The starting design is an antibody Fv modelled against a putative FAD-dependent oxidoreductase from Bordetella holmesii. It sits on a helix and neighbouring loops of the target, mainly through its light chain and heavy CDR-H3. No binding measurements enter this account; every structure and outcome is a computed prediction.

Target: MSPGSVAADAPITDDLSRQWWLQVLDGGFTLAWFGGEQAPDGQTLANLSALADHPLAPRIVLIRPAGARWQAEPGACCVTDTAGMLAARYDAQPGTCYLIRPDQHIAARRRDTDTVALSAALRRAAGHP

Starting design: VH: EVQLLESGGRLVQPGGSLTLSCAASGFTLSDQSISWLRQAPGKGLEWVSGIRGGGGNTYYAASVKGRFTISRDNSKNTLYLQMNSLTADDTAVYYCAKIEGFFVPEDARAYWGQGTLVTVSS VL: DIQMTQSPSTLSASVGDRVNITCRASQSISTYLAWYQQKPGKAPKFLMYKASNLDTGVPSRFSGSGSGTEFTLTISSLQPDDFATYYCQHAVFFYLTFGQGTKVEIK

In silico complex, binder last:
Amino acid sequence: MSPGSVAADAPITDDLSRQWWLQVLDGGFTLAWFGGEQAPDGQTLANLSALADHPLAPRIVLIRPAGARWQAEPGACCVTDTAGMLAARYDAQPGTCYLIRPDQHIAARRRDTDTVALSAALRRAAGHP
Amino acid sequence: EVQLLESGGRLVQPGGSLTLSCAASGFTLSDQSISWLRQAPGKGLEWVSGIRGGGGNTYYAASVKGRFTISRDNSKNTLYLQMNSLTADDTAVYYCAKIEGFFVPEDARAYWGQGTLVTVSS
Amino acid sequence: DIQMTQSPSTLSASVGDRVNITCRASQSISTYLAWYQQKPGKAPKFLMYKASNLDTGVPSRFSGSGSGTEFTLTISSLQPDDFATYYCQHAVFFYLTFGQGTKVEIK
């Protein structure tokens, strides 16, 4: 999805029940990170952890593909893309991340966790210099 | 100027309870991530609990989860640590600290209070 | 869980010596590491953040380096005021982890 687009919905699962992706987007900034079969590596976790501490406090959501068994670190949200539709609709590969505004519009899309670029995108999306 | 002042540390018996306070000045407590840390006599630093700015999400070390509760009172700009079911392993100097994140201002500074001693002994 | 391991645990050196303290993370943490100094009976003092950025008022004899899993705190010319225990620190989603400390003693 390109920046400026409305975030598409898709079915997901969490630990307790099936949910829809847009239900996970609940009123703040969201930084969604699409994972692969393996847990995020240390560099990725460090970058996401740093971004979680941004003044605009984006909620970090790790998106686990169906069949992957790794667990999110405490402090991060994790959902499962049970039908693969979330990744398909977002044209996402392992390592893809999306910054999503409180109004559910895409603010940024990247294939990496470049913390400088994502911080700049957060500031722009919030109207800050 | 950022200042943090802990109080409430005292001698308690095992199984007892105690509430620590941390008065914050020079910043709005609800805007910042603040932690409780402790240091047992002659030992290293151990993180105990934290509370996020904004939404106020709380986090606990495994050693205290279920026994300790972090909270804040925004009207008093004060952080609290309610400690229950205390054991000798909880004997330590307790600090409140503003630990700056890696994206919070470029001159990210940590600020520590002076500490308050909690002794758990029969 | 990320573990932070410091070496050496204790270090003896003379005034004027160059001192290196190592902190190793069990997996990559990029540059997201802080250093603290603590003197006996005192609260910890913040020294530097992001592996190499000195806090205001920290003497220039202190420097830091490293990224990924290995980090070094260097004191270029040890002074009497530098007797202390030094801690490295990292955070993962607001959970803080400290190294076990390195005590620096004057010989």

Numbering is sequential along each chain. Light F93 lies among target L48, S49, A52, I60, E73, G75 and A76, while heavy F103 rests on target A50, L51, H54 and S119.

Round 1 changes R to L at heavy position 52, V to R at heavy 104 and F to Y at light 93. Heavy R52 hydrogen-bonds to the target A52 backbone, heavy V104 has no steady contact, and light F93 fills the site just described. Predicted affinity is far lower. The variant has no reliable pose, so the cause cannot be located.

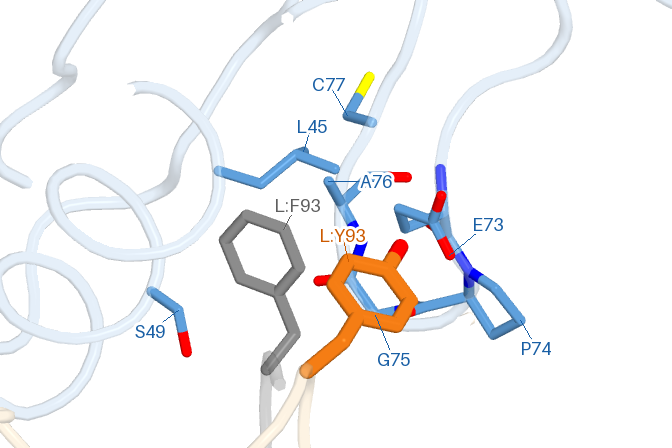
F to Y at light 93, overlaid on the earlier pose near target S49, E73 and A76, with the old side chain gray, the new orange and the target blue. In every panel, a dashed line is a polar contact in that particular model; the text goes by what most predictions agree on, which may be fewer bonds.

Round 2 changes S to I at light position 30, in CDR-L1, where serine hydrogen-bonds to target Q43. The modelled interface improves, making this the running best. Isoleucine packs against target Q43 and A46, and the added burial probably outweighs the lost bond.

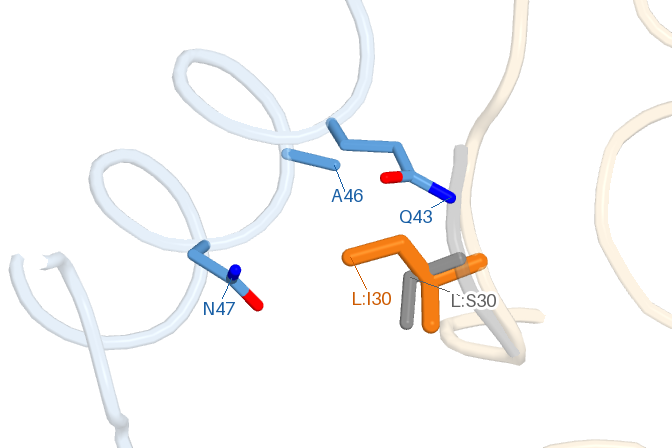
S to I at light 30, beside target Q43, A46 and N47.

Round 3 changes I to N at light position 30, A to N at light 91 and Y to R at light 95. The isoleucine lies on target Q43 and A46, the alanine's backbone bonds to target S49, and the tyrosine rests on target P74. Predicted affinity is higher, and all three carry forward. Light N30 hydrogen-bonds to target N47, and light N91 adds a bond to target D53. Light R95 forms a salt bridge with target E73 while packing on P74 and bonding to its backbone. Better polar pairing plausibly explains the joint gain.

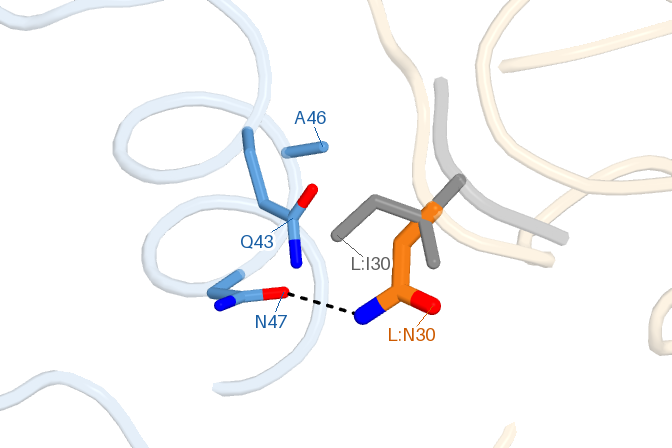
I to N at light 30, beside target Q43, A46 and N47.

Round 4 changes G to R at heavy position 54, Y to F at light 32 and D to H at light 55. Only the tyrosine has steady contacts, packing on target A46 and A50 and hydrogen-bonding to T115. The modelled interface improves, and the variant becomes the running best. Heavy R54, in CDR-H2, forms a salt bridge with target D26, packs on G28, A57 and R59, and bonds to the F29 and A57 backbones. Light F32 packs on target A46, N47, A50 and T115, while light H55 makes no steady contact. The contributions cannot be separated here.

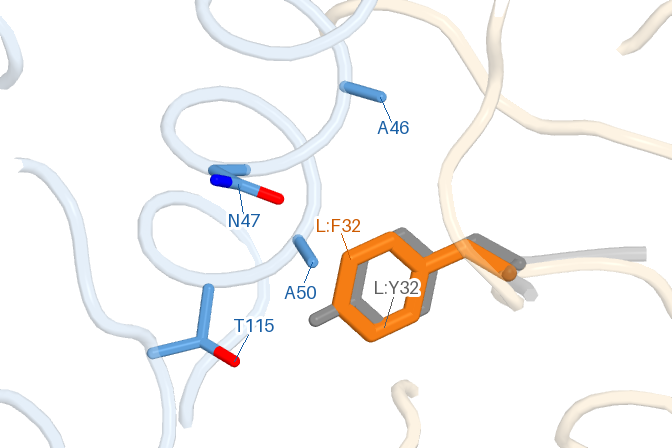
Y to F at light 32, among target A46, N47, A50 and T115.

Round 5 changes R to Y at heavy position 54, F to W at light 93 and R to M at light 95. The arginines pair with target D26 and E73 respectively, and the phenylalanine lies between target L48 and A76. Predicted affinity is lower. Tryptophan keeps the ring's contacts, but heavy Y54 and light M95 make no steady ones. Lost charge pairing or crowding by the larger ring could be responsible.

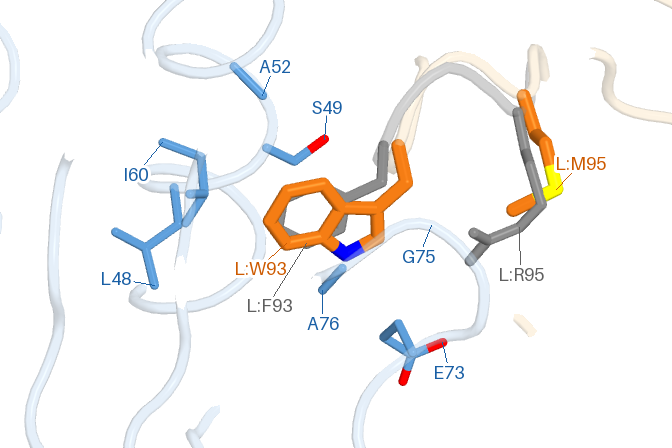
F to W at light 93 and R to M at light 95, near target L48, I60 and E73.

Round 6 changes R to V at heavy position 54, H to W at light 90 and F to H at light 93. These replace the partner of target D26, a histidine grazing target A46, and the ring against target L48 and I60. The modelled interface deteriorates sharply. Light W90 packs on target A46, but heavy V54 loses contact and light H93 packs only on target L45 and E73. Histidine is probably too small and polar for this site.

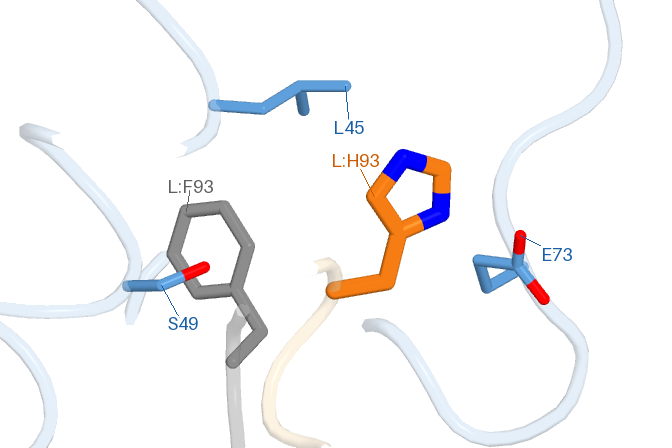
F to H at light 93, near target L45, S49 and E73, with the old binder overlaid on the new pose.

Round 7 changes only R to P at light position 95, whose arginine engages target E73 and P74. Predicted affinity is much lower, and no dependable pose emerges. Proline removes the charge and constrains the backbone, which may distort CDR-L3.

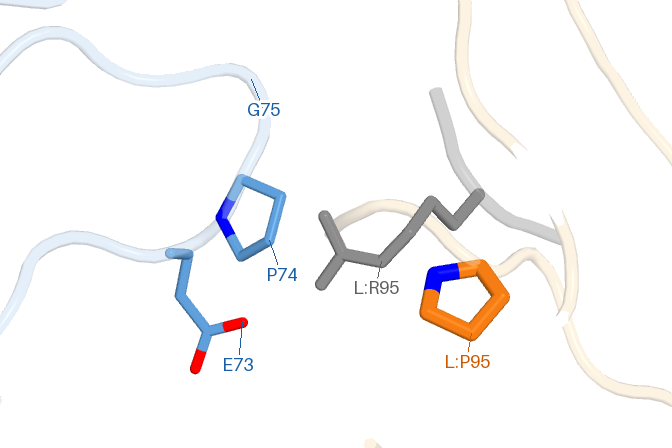
R to P at light 95, overlaid on the earlier pose beside target E73, P74 and G75.

Round 8 changes G to R at heavy position 101, S to Q at light 28 and F to Y at light 93. The glycine skims target D53, the serine bonds to target Q43, and the phenylalanine occupies the site around target I60. The modelled interface deteriorates greatly. Heavy R101 gains a salt bridge with target D53, light Q28 packs on target G42 and Q43 without the bond, and light Y93 keeps the ring's contacts while adding target L45. The contacts do not explain so large a loss, though burying a hydroxyl may be costly.

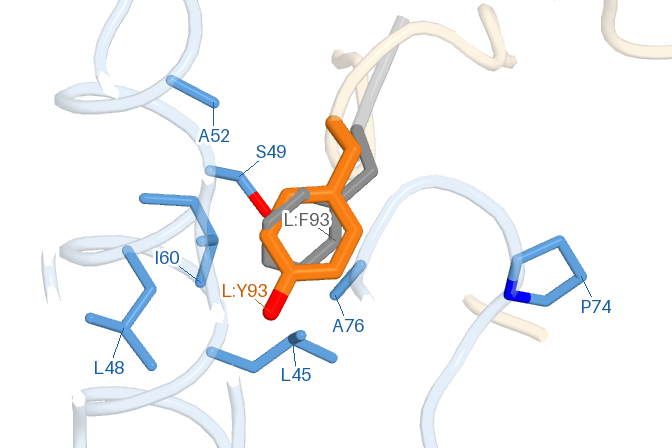
F to Y at light 93, among target L45, L48, A52 and I60.

Round 9 changes only R to Y at heavy position 54, where arginine engages target D26, G28, F29, A57 and R59. Predicted affinity is essentially unchanged, and the running best keeps arginine. Tyrosine merely packs on target A57, so the arginine's network appears dispensable, perhaps because exposed polar contacts compete with water. This points to the light-chain changes as the source of the loss in round 5.

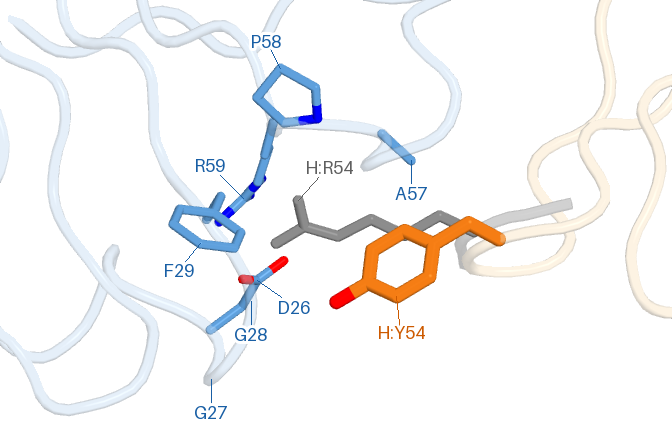
R to Y at heavy 54, near target D26, A57 and R59.

Round 10 changes S to A at light position 28, F to I at light 32 and N to L at light 91. The serine bonds to target Q43, the ring spans target A46 to T115, and the asparagine bonds to target S49 and D53. The result is a far lower predicted affinity. Those hydrogen bonds disappear, and light I32 reaches only target A46 and A50. Light L91 sets a nonpolar group against target D53, probably a poor match.

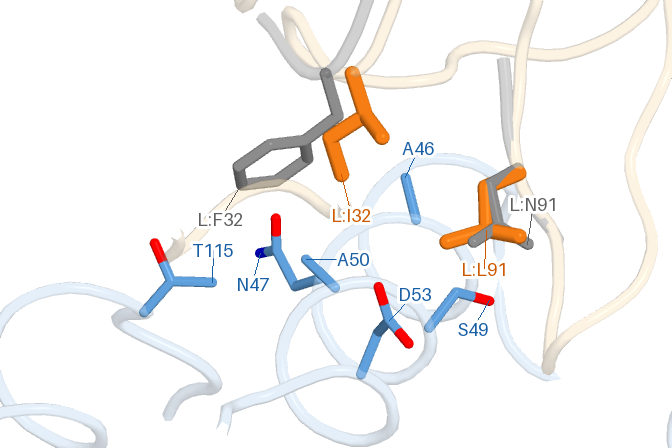
F to I at light 32 and N to L at light 91, near target A46, A50 and D53.

Round 11 changes F to S at heavy position 103, I to V at light 29 and N to Q at light 91. The ring covers target A50, L51, H54, T115 and S119, the isoleucine brushes target A46, and the asparagine bonds to target S49 and D53. The modelled interface deteriorates steeply. Both light replacements keep their contacts, whereas heavy S103 only bonds to the target A50 backbone and packs on H54. Lost aromatic packing is a likely contributor.

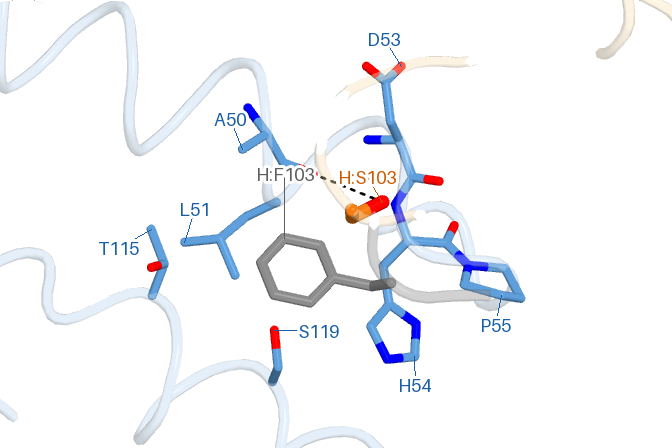
F to S at heavy 103, near target A50, L51 and H54.

Round 12 changes R to N at heavy position 54, G to H at heavy 101 and F to N at light 94. The arginine pairs with target D26, the glycine skims target D53, and the phenylalanine packs on target A52 and D53. Predicted affinity is lower. The new heavy residues only graze the target, and light N94 loses contact. Given round 9, the missing ring seems a likelier cause than the missing arginine.

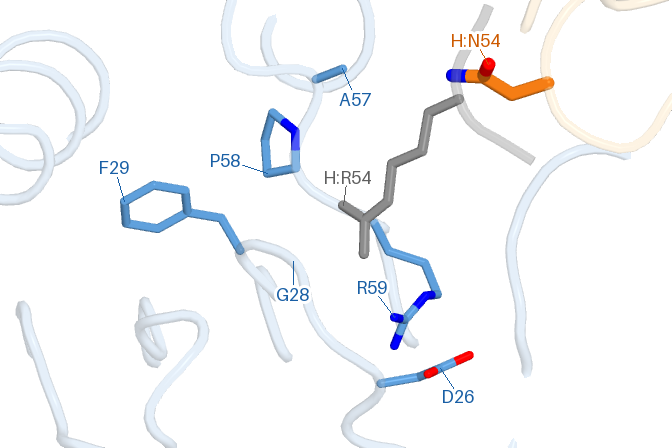
R to N at heavy 54, near target D26, A57 and R59.

Round 13 changes F to T at heavy position 103, F to I at light 32 and V to G at light 92. Both rings touch target A50 and T115, while the valine lightly contacts target S49 and E73. The modelled interface deteriorates severely, leaving no trustworthy pose. Removing both rings plausibly strips too much packing from the helix.

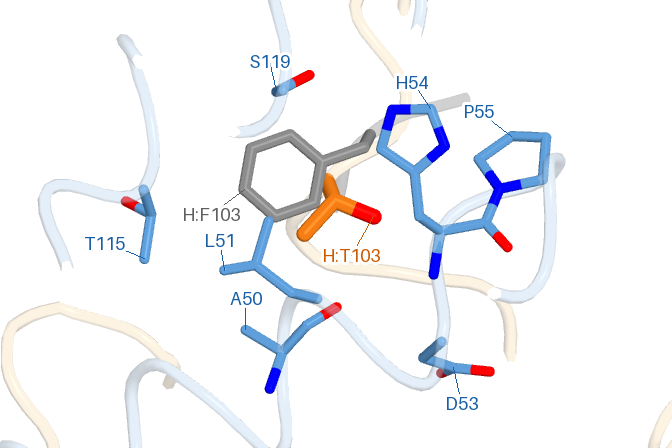
F to T at heavy 103, overlaid on the earlier pose near target A50, L51 and H54.

Round 14 changes D to G at heavy position 31, F to G at heavy 103 and F to Y at light 32. The aspartate has no steady contact, and the rings share target A50 and T115. Predicted affinity is lower. Heavy G31 remains out of contact and heavy G103 hardly reaches the target, while light Y32 hydrogen-bonds to target N47 and T115. These bonds and new packing of heavy V104 on target H54 may partly offset the missing ring.

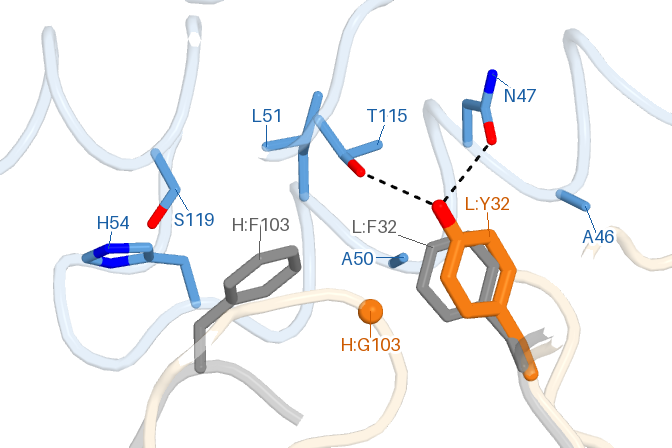
F to Y at light 32 and F to G at heavy 103, near target N47, A50 and T115.

The overall best is the round 4 design, with a confidently modelled interface and far higher predicted affinity than the start. It carries heavy R54 and light N30, F32, H55, N91 and R95.

Final design: VH: EVQLLESGGRLVQPGGSLTLSCAASGFTLSDQSISWLRQAPGKGLEWVSGIRGRGGNTYYAASVKGRFTISRDNSKNTLYLQMNSLTADDTAVYYCAKIEGFFVPEDARAYWGQGTLVTVSS VL: DIQMTQSPSTLSASVGDRVNITCRASQSINTFLAWYQQKPGKAPKFLMYKASNLHTGVPSRFSGSGSGTEFTLTISSLQPDDFATYYCQHNVFFRLTFGQGTKVEIK

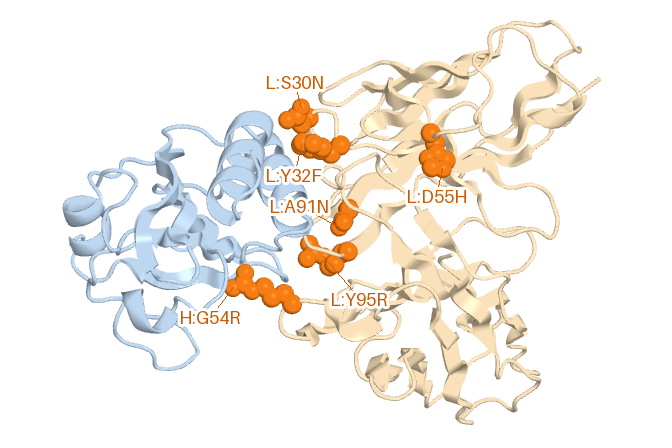
The final complex, with the target pale blue, the binder pale orange and side chains that differ from the start as orange spheres.

The predictions favor aromatic packing along the target helix: phenylalanine at light 93 against target L48, A52 and I60, at heavy 103 against target A50, L51 and H54, and at light 32 and 94 alongside. Around this core they favor polar partners, with light N30 for target N47, light N91 for target D53 and light R95 for target E73. Isoleucine also suits light 30, and heavy 54 accepts arginine or tyrosine. They disfavor proline at light 95 and, on evidence from combined changes only, any tested replacement of light F93, small residues at heavy 103, isoleucine at light 32 and leucine at light 91.